Q: The target is 8-oxo-dGTP diphosphatase from Actinomycetota: MRAPYAAAAAASIACAGMSGRSGDGFVRCSDGHTRWGVFGAAGVVFVLRPAGGLPLVMLQKRSAWAHEGGTWSCAGGAIDEGETPYEAALREASEEVGDIPPHHRELGEYVFAPAVDWQYTTVVLEVDEPFGASVNFETDAVAWVHLDDVDDMQLHAGFAAAWPHLRSIVEAAA

The starting design is a 65-residue minibinder: QTEEEKEMKKMLMMMFHKFLVKHGGNFEKAMEEFMSREALLKNLKELFPDMSVEETLEEFYKKIQ

Folding the sequences together gives this model.
Amino acid sequence: MRAPYAAAAAASIACAGMSGRSGDGFVRCSDGHTRWGVFGAAGVVFVLRPAGGLPLVMLQKRSAWAHEGGTWSCAGGAIDEGETPYEAALREASEEVGDIPPHHRELGEYVFAPAVDWQYTTVVLEVDEPFGASVNFETDAVAWVHLDDVDDMQLHAGFAAAWPHLRSIVEAAA
Amino acid sequence: QTEEEKEMKKMLMMMFHKFLVKHGGNFEKAMEEFMSREALLKNLKELFPDMSVEETLEEFYKKIQ
């Protein structure tokens, strides 16, 4: 039993309730690229393991443009001031795909750090049951995709670059 | 418009969509909240001085009606 669990949980709740400065915005990074997230960004890949089957991962397609198809990626967005990447990833995911199952296990994380002043952290979380629905008034697609099928999708360029690393985390946690 | 500006407009629309979701699709409430974000608007103006944020978001909203 981790003690004091109640005290640690209370401290986490108090910090989570604090309003830090929004990280929404673009930053001109030291490598010359302009990226979203003044304090960096974070996302989460949810993993589901059917009994005896290949793992599934949740991907999300944004369909905000009428004449252009979106690309597939994981849920995510800008980190707010004072948030850990884990906290930001879960906050963004709950806003995008609905309530997160309370029982989940962290399998690992991958950090894409192309510049000294900006990074994107992707957290990999296993859940016990499928979930996820579009919570907006427009149709966004949410899909559970077999590991072997992810590369067949039209992926966001950043997610595509991260995917081999994320896949390794999923496979190592068997 | 440059390719960078086009990509930034797409990102702007994606971020504004978060406000639409928060406000149940109410464009006026979403726009009111978005335009109240002083630090974000300053950031956008500094990076994209020739872009009208309001016009861009209004055009986006009309397209998804």
């Amino acid at each position: 039993m981790r003690a004091p669990y109640a005290a640690a949980a209370a401290a986490s709740i108090a910090c989570a309730g604090m309003s830090g400065r929004s990280g929404d915005g673009f930053v001109r990074c030291s490598d010359g690229h302009t990226r979203w997230g003044v304090f960096g960004a974070a996302g989460v890949v949810f993993v589901l393991r059917p009994a005896g089957g290949l793992p599934l991962v949740m991907l999300q397609k944004r369909s905000a443009w009428a004449h252009e198809g979106g690309t597939w990626s994981c849920a995510g967005g800008a980190i707010d001031e004072g948030e850990t990447p884990y906290e930001a990833a879960l906050r963004e995911a709950s806003e995008e795909v609905g309530d997160i199952p309370p029982h989940h296990r962290e399998l690992g994380e991958y950090v894409f750090a192309p510049a000294v002043d900006w990074q994107y952290t992707t957290v990999v979380l296993e859940v016990d049951e499928p979930f996820g629905a579009s919570v907006n008034f427009e149709t966004d697609a949410v899909a559970w995709v077999h590991l072997d099928d992810v590369d067949d999708m039209q992926l966001h360029a950043g997610f595509a670059a991260a995917w081999p690393h994320l896949r390794s985390i999923v496979e190592a946690a068997a | 418009q440059t390719e960078e500006e086009k990509e930034m407009k797409k990102m702007l629309m994606m971020m504004f969509h978060k406000f639409l979701v928060k406000h149940g699709g109410n464009f006026e409430k979403a726009m009111e909240e978005f335009m109240s974000r002083e630090a974000l608007l300053k950031n956008l103006k500094e990076l994209f001085p020739d872009m009208s944020v309001e016009e861009t978001l209004e055009e986006f909203y009309k397209k998804i009606q």

How does it sit?

A: Binder helices 1 and 3 cover the target's strand residues F26 and W36, and helix 1 also reaches target loops at W65 and N136. Salt bridges join binder E4, K18 and R37 to target R28, E92 and D24, respectively. All structures and outcomes here are computed, with no experiment behind them. Each mutant is compared with the template, the best design so far.

Q: Take L to E at position 47 and F to L at 60. The old residues touch target F26 and A64, respectively. Would this hurt the binder's grip?

A: Yes, predicted binding weakens, and no reliable pose emerges. A carboxylate may be a poor neighbor for F26's ring.

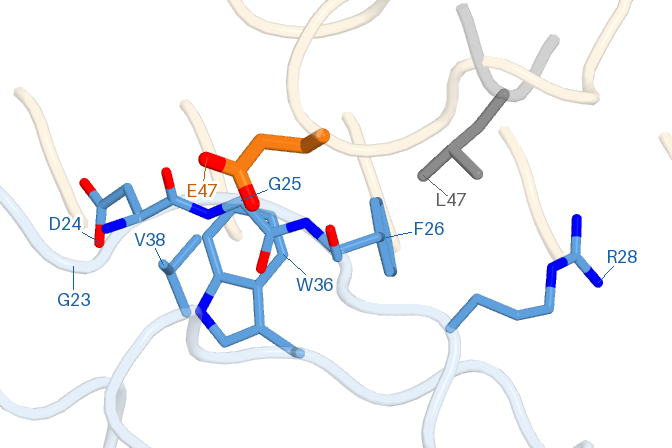
L to E at 47 overlaid near target F26, with the old side chain gray, the new orange and target residues blue. Only one of the repeated predictions is pictured each time, with dashes for its possible hydrogen bonds; the description keeps to bonds found in a majority of the models.

Q: N43 lies against target G25 and F26, hydrogen-bonding to the latter's backbone; K63 has no steady partner. Would N to E at 43 with K to M at 63 tighten or loosen the grip?

A: Loosen it, in the model, leaving placement uncertain. Glutamate cannot donate a hydrogen bond as asparagine can, which may matter.

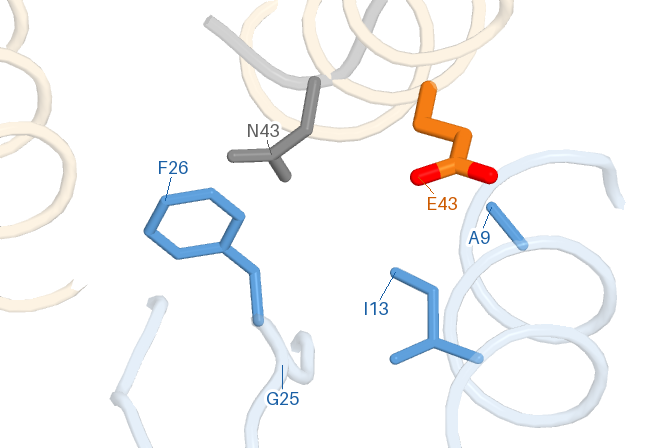
N to E at 43 beside target G25 and F26.

Q: Before I order H to Y at 17 and K to Y at 18, replacing a contact with target N136 and the E92 salt bridge, does binding suffer?

A: It is predicted to, with no dependable pose. Tyrosine lacks the charge that suits this acidic patch.

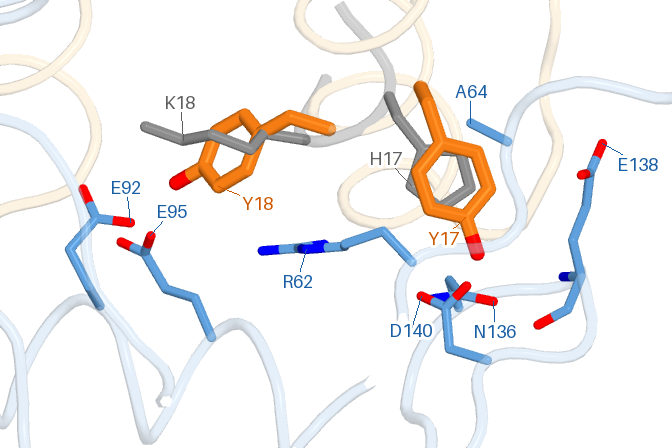
Tyrosines at 17 and 18 overlaid near target N136 and E92.

Q: Would F to L at 19, L to M at 20 and F to Y at 60 hurt? Only F60 has a steady partner, target A64.

A: Yes, expected binding drops and the docking is unresolved. Positions 19 and 20 might support the binder's own fold.

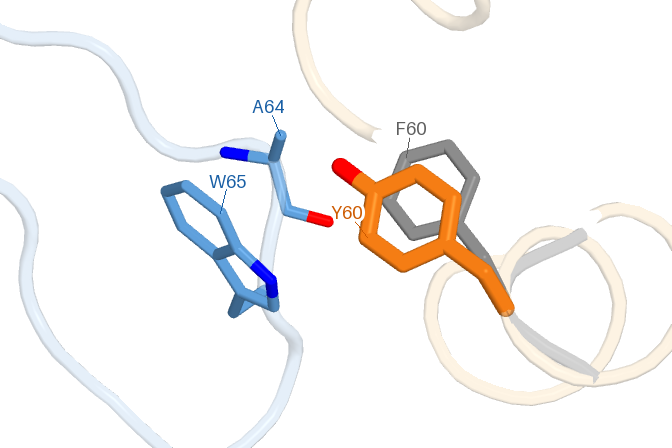
F to Y at 60 overlaid near target A64 and W65.

Q: Tighter or looser with F to M at 19, L to T at 20 and L to A at 40? Of these, only L40 contacts the target, at W36.

A: Looser, by prediction, with no settled pose. Alanine probably covers less of the tryptophan.

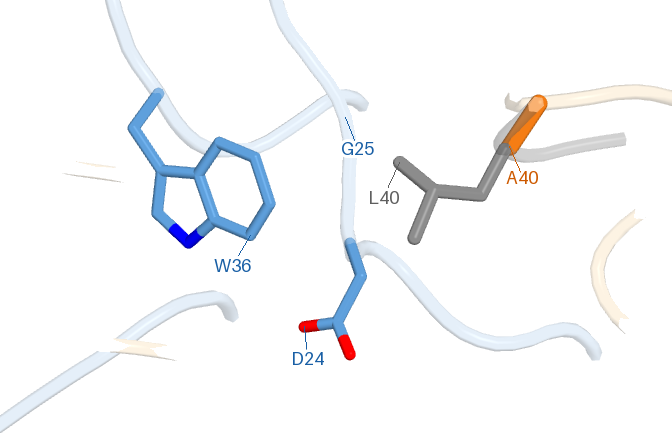
L to A at 40 overlaid near target W36.

Q: M15 rests on target W36, and I64 grazes target F137. Before I order M to Q at 15 with I to V at 64, do they hurt?

A: Yes, modelled binding suffers and the fit is uncertain. A polar amide may suit W36 less than methionine does.

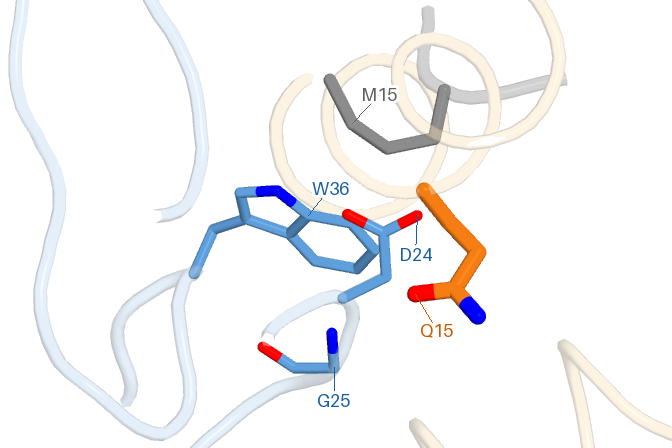
M to Q at 15 overlaid near target W36.

Q: Would N to R at 43 and L to R at 44, both contacts of target F26, weaken the grip?

A: They are predicted to, and no trustworthy pose remains. Two long, charged side chains could crowd this nonpolar spot.

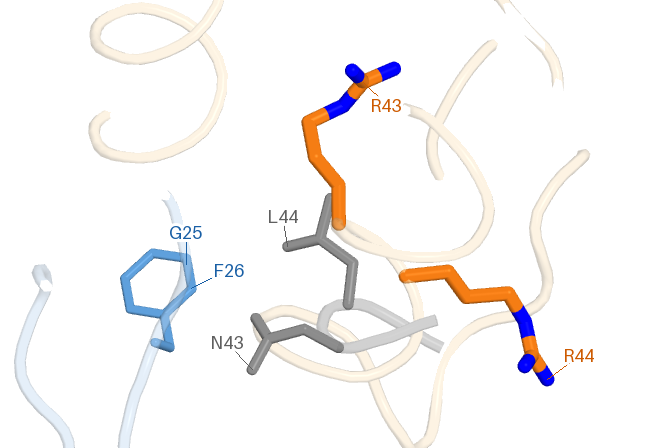
Arginines at 43 and 44 overlaid near target F26.

Q: M14 meets target R62 and W65, and L40 meets target W36. Would M to I at 14 with L to Y at 40 tighten or loosen things?

A: Loosen them, computationally, without a clear placement. Isoleucine's branching or tyrosine's bulk may fit poorly.

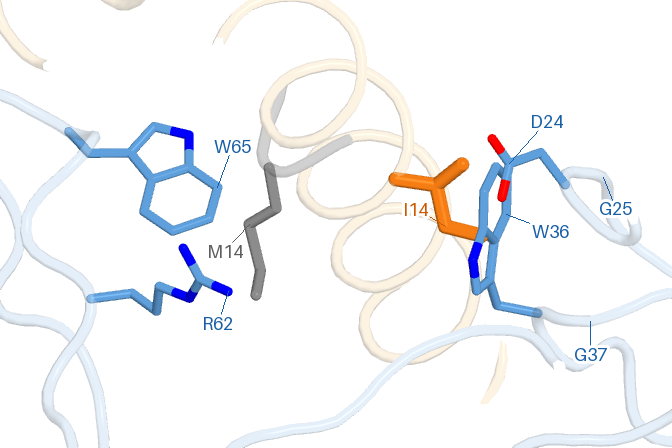
M to I at 14 overlaid near target R62 and W65.

Q: Before ordering, do M to L at 11, M to Y at 13 and F to M at 19 hurt? Only M11 has steady partners, target F26 and W36.

A: Yes, predicted binding falls and the pose is doubtful. Methionine's flexibility may help it fit both rings.

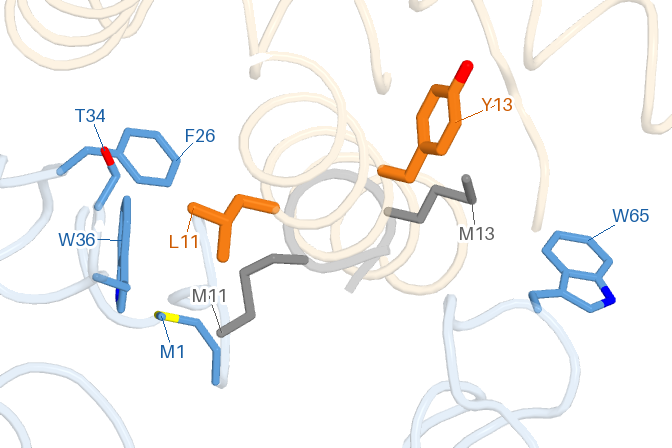
M to L at 11 and M to Y at 13, with target F26, W36 and W65.

Q: Would F to P at 48 and I to T at 64 hurt? The originals only brush target F26 and F137, respectively.

A: Yes, the model gives weaker binding and no firm pose. Such light contacts explain little; the binder's own packing may suffer.

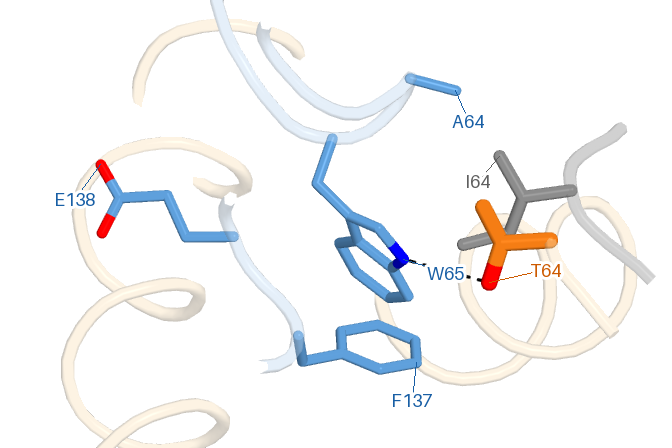
I to T at 64 near target F137.

Q: Tighter or looser with K to R at 10, L to I at 20 and R to I at 37? K10 touches target W65, L20 nothing steadily, and R37 bonds to target S22 and D24.

A: Looser is the prediction, with the docking undetermined. Isoleucine may be ill suited to that polar loop.

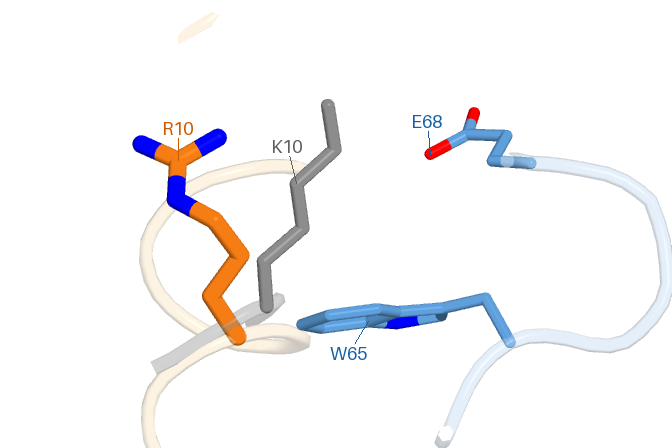
K to R at 10 overlaid near target W65 and E68.

Q: E4 pairs with target R28 and hydrogen-bonds to T34. Before I order E to R at 4 with F to P at 19, which lacks a steady partner, does binding suffer?

A: Yes, as modelled, and no convincing pose appears. Arginine could repel R28, and proline could break helix 1.

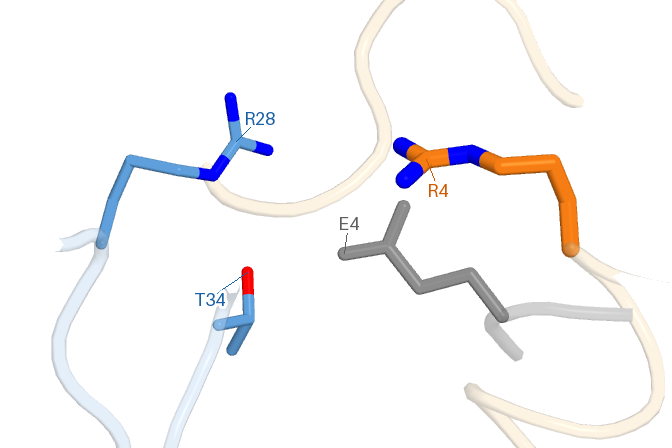
E to R at 4 near target R28 and T34.

Q: Would H to R at 17 and V to M at 21, both contacts of target N136, hurt the grip?

A: No, they are predicted to improve it, and this becomes the template. R17 lies against target F137 and forms a salt bridge with D140, while M21 touches target V135 and N136. Longer reach and complementary charge plausibly help.

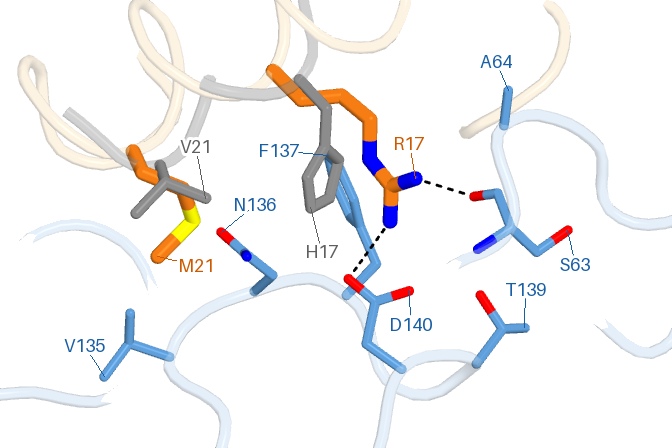
H to R at 17 and V to M at 21 beside target V135, N136, F137 and D140.

Q: Tighter or looser with E to D at 4, R to Q at 17 and L to W at 44? The originals engage target R28, F137 with D140, and F26, respectively.

A: Much looser, by prediction, with no credible pose. Glutamine cannot keep the D140 salt bridge, aspartate may fall short, and tryptophan may crowd F26.

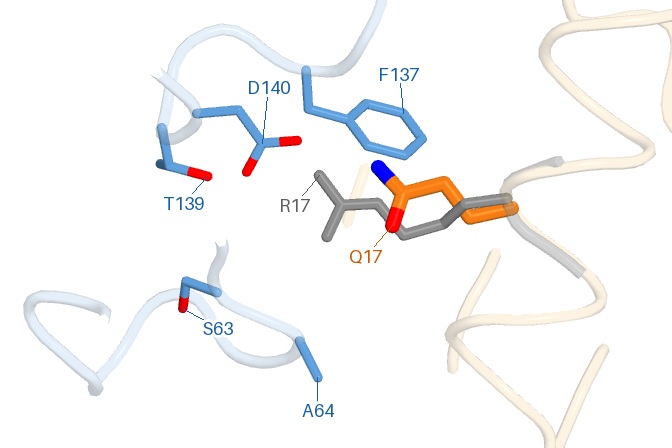
R to Q at 17 overlaid near target F137 and D140.

Q: Before I order K to L at 10, M to K at 31 and K to R at 45, do they hurt? Only K10 has a steady partner, target W65.

A: No, they help in the model, and all three join the template. L10 rests on target A64, and binder E7 gains a hydrogen bond to target H156; positions 31 and 45 still lack partners. Leucine may suit that nonpolar spot, though no substitution is isolated.

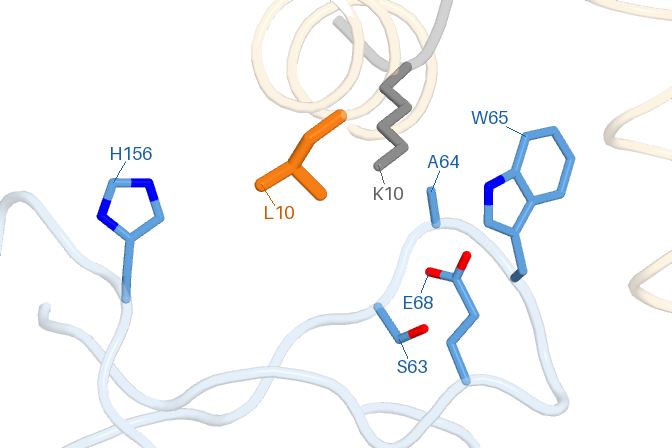
K to L at 10 near target A64 and W65.

Q: Would R to K at 37 and L to I at 44 hurt? R37 holds target S22 and D24, and L44 touches target F26.

A: Yes, predicted binding weakens. I44 still meets F26, but the pose shifts and K37 has no steady partner. Binder R17 loses a hydrogen bond to target S63's backbone, and binder K63 leaves target W65. These losses together may explain it.

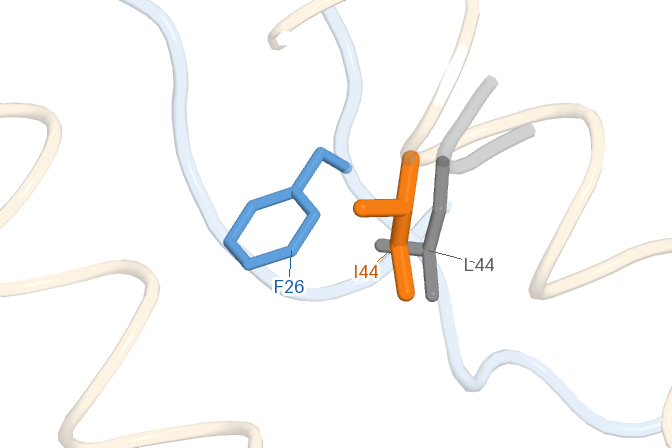
L to I at 44 beside target F26.

Q: Tighter or looser if R to K at 37, replacing those same bonds, comes with M to E at 35, which has no steady partner?

A: Looser, the model says. Neither new residue holds the target. Binder K6 gains a salt bridge with target E68, apparently too little to offset losing R37's bonds and R17's link to S63.

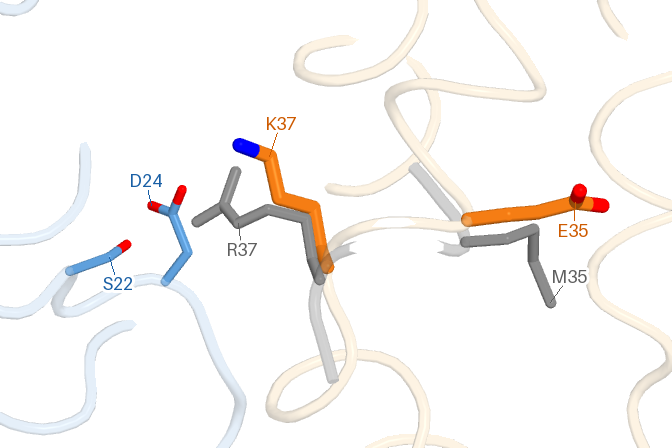
R to K at 37 and M to E at 35, with target S22 and D24.

Q: E59 and F60 both touch target W65 in this template. Before I order E to D at 59 and F to M at 60, do they hurt?

A: Yes, expected binding suffers. M60 keeps the contact, but the shorter D59 hardly reaches. Binder R17, R37 and N43 lose links to target S63, D24 and G25, respectively, and binder K18 nears the like-charged target R91, suggesting a poorer overall seat.

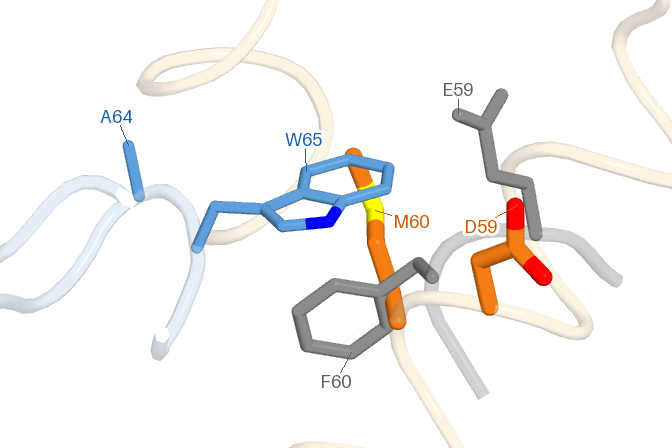
E to D at 59 and F to M at 60 near target W65.

Q: Would R to K at 37, again replacing the S22 and D24 bonds, hurt alongside T to V at 56, which has no steady partner?

A: No, predicted binding improves greatly, and both are kept. The pose shifts: K37 rests on target S22, binder E38 pairs with target R21, and binder M14 and L40 gain target W65 and D24, respectively. Links to target H156, R62 and S63 go. V56 has no steady target contact but might alter internal packing. Since K37 also appears in two weaker mutants, its effect may depend on context.

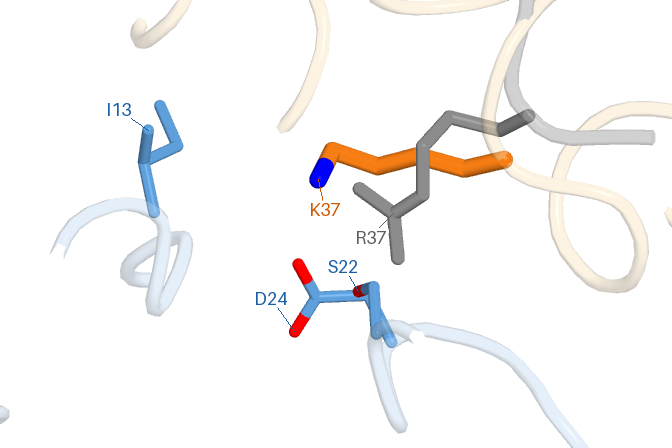
R to K at 37 near target S22 and D24, with the old binder laid onto the new pose.

Q: Which design comes out best?

A: That last mutant, with a confident pose and much better predicted binding than the start. It carries L10, R17, M21, K31, K37, R45 and V56: QTEEEKEMKLMLMMMFRKFLMKHGGNFEKAKEEFMSKEALLKNLRELFPDMSVEEVLEEFYKKIQ

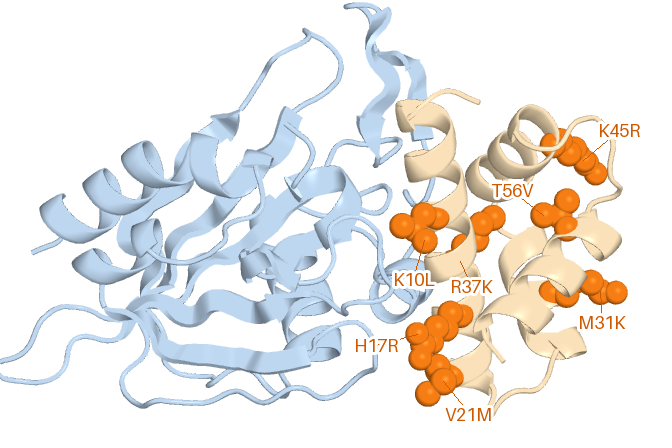
The final complex, target pale blue and binder pale orange, with changed side chains as orange spheres.

Q: What does this target want from a binder?

A: The predictions favor flexible, nonpolar side chains over its aromatic rings: binder M8, M11, M15 and L40 across target F26 and W36, and binder M13 and M14 on target W65. They favor long side chains at 17, 18 and 21 against target F137, with binder K18 pairing with target E95. Polar anchors complete the interface: binder N43 to target F26's backbone, E38 to target R21, and E7 to target H67.

They disfavor mutants that put charge beside target F26, reshape binder L40, remove the positive charge at 17 or 18, or introduce proline. Because substitutions always come in groups, each individual preference remains an inference.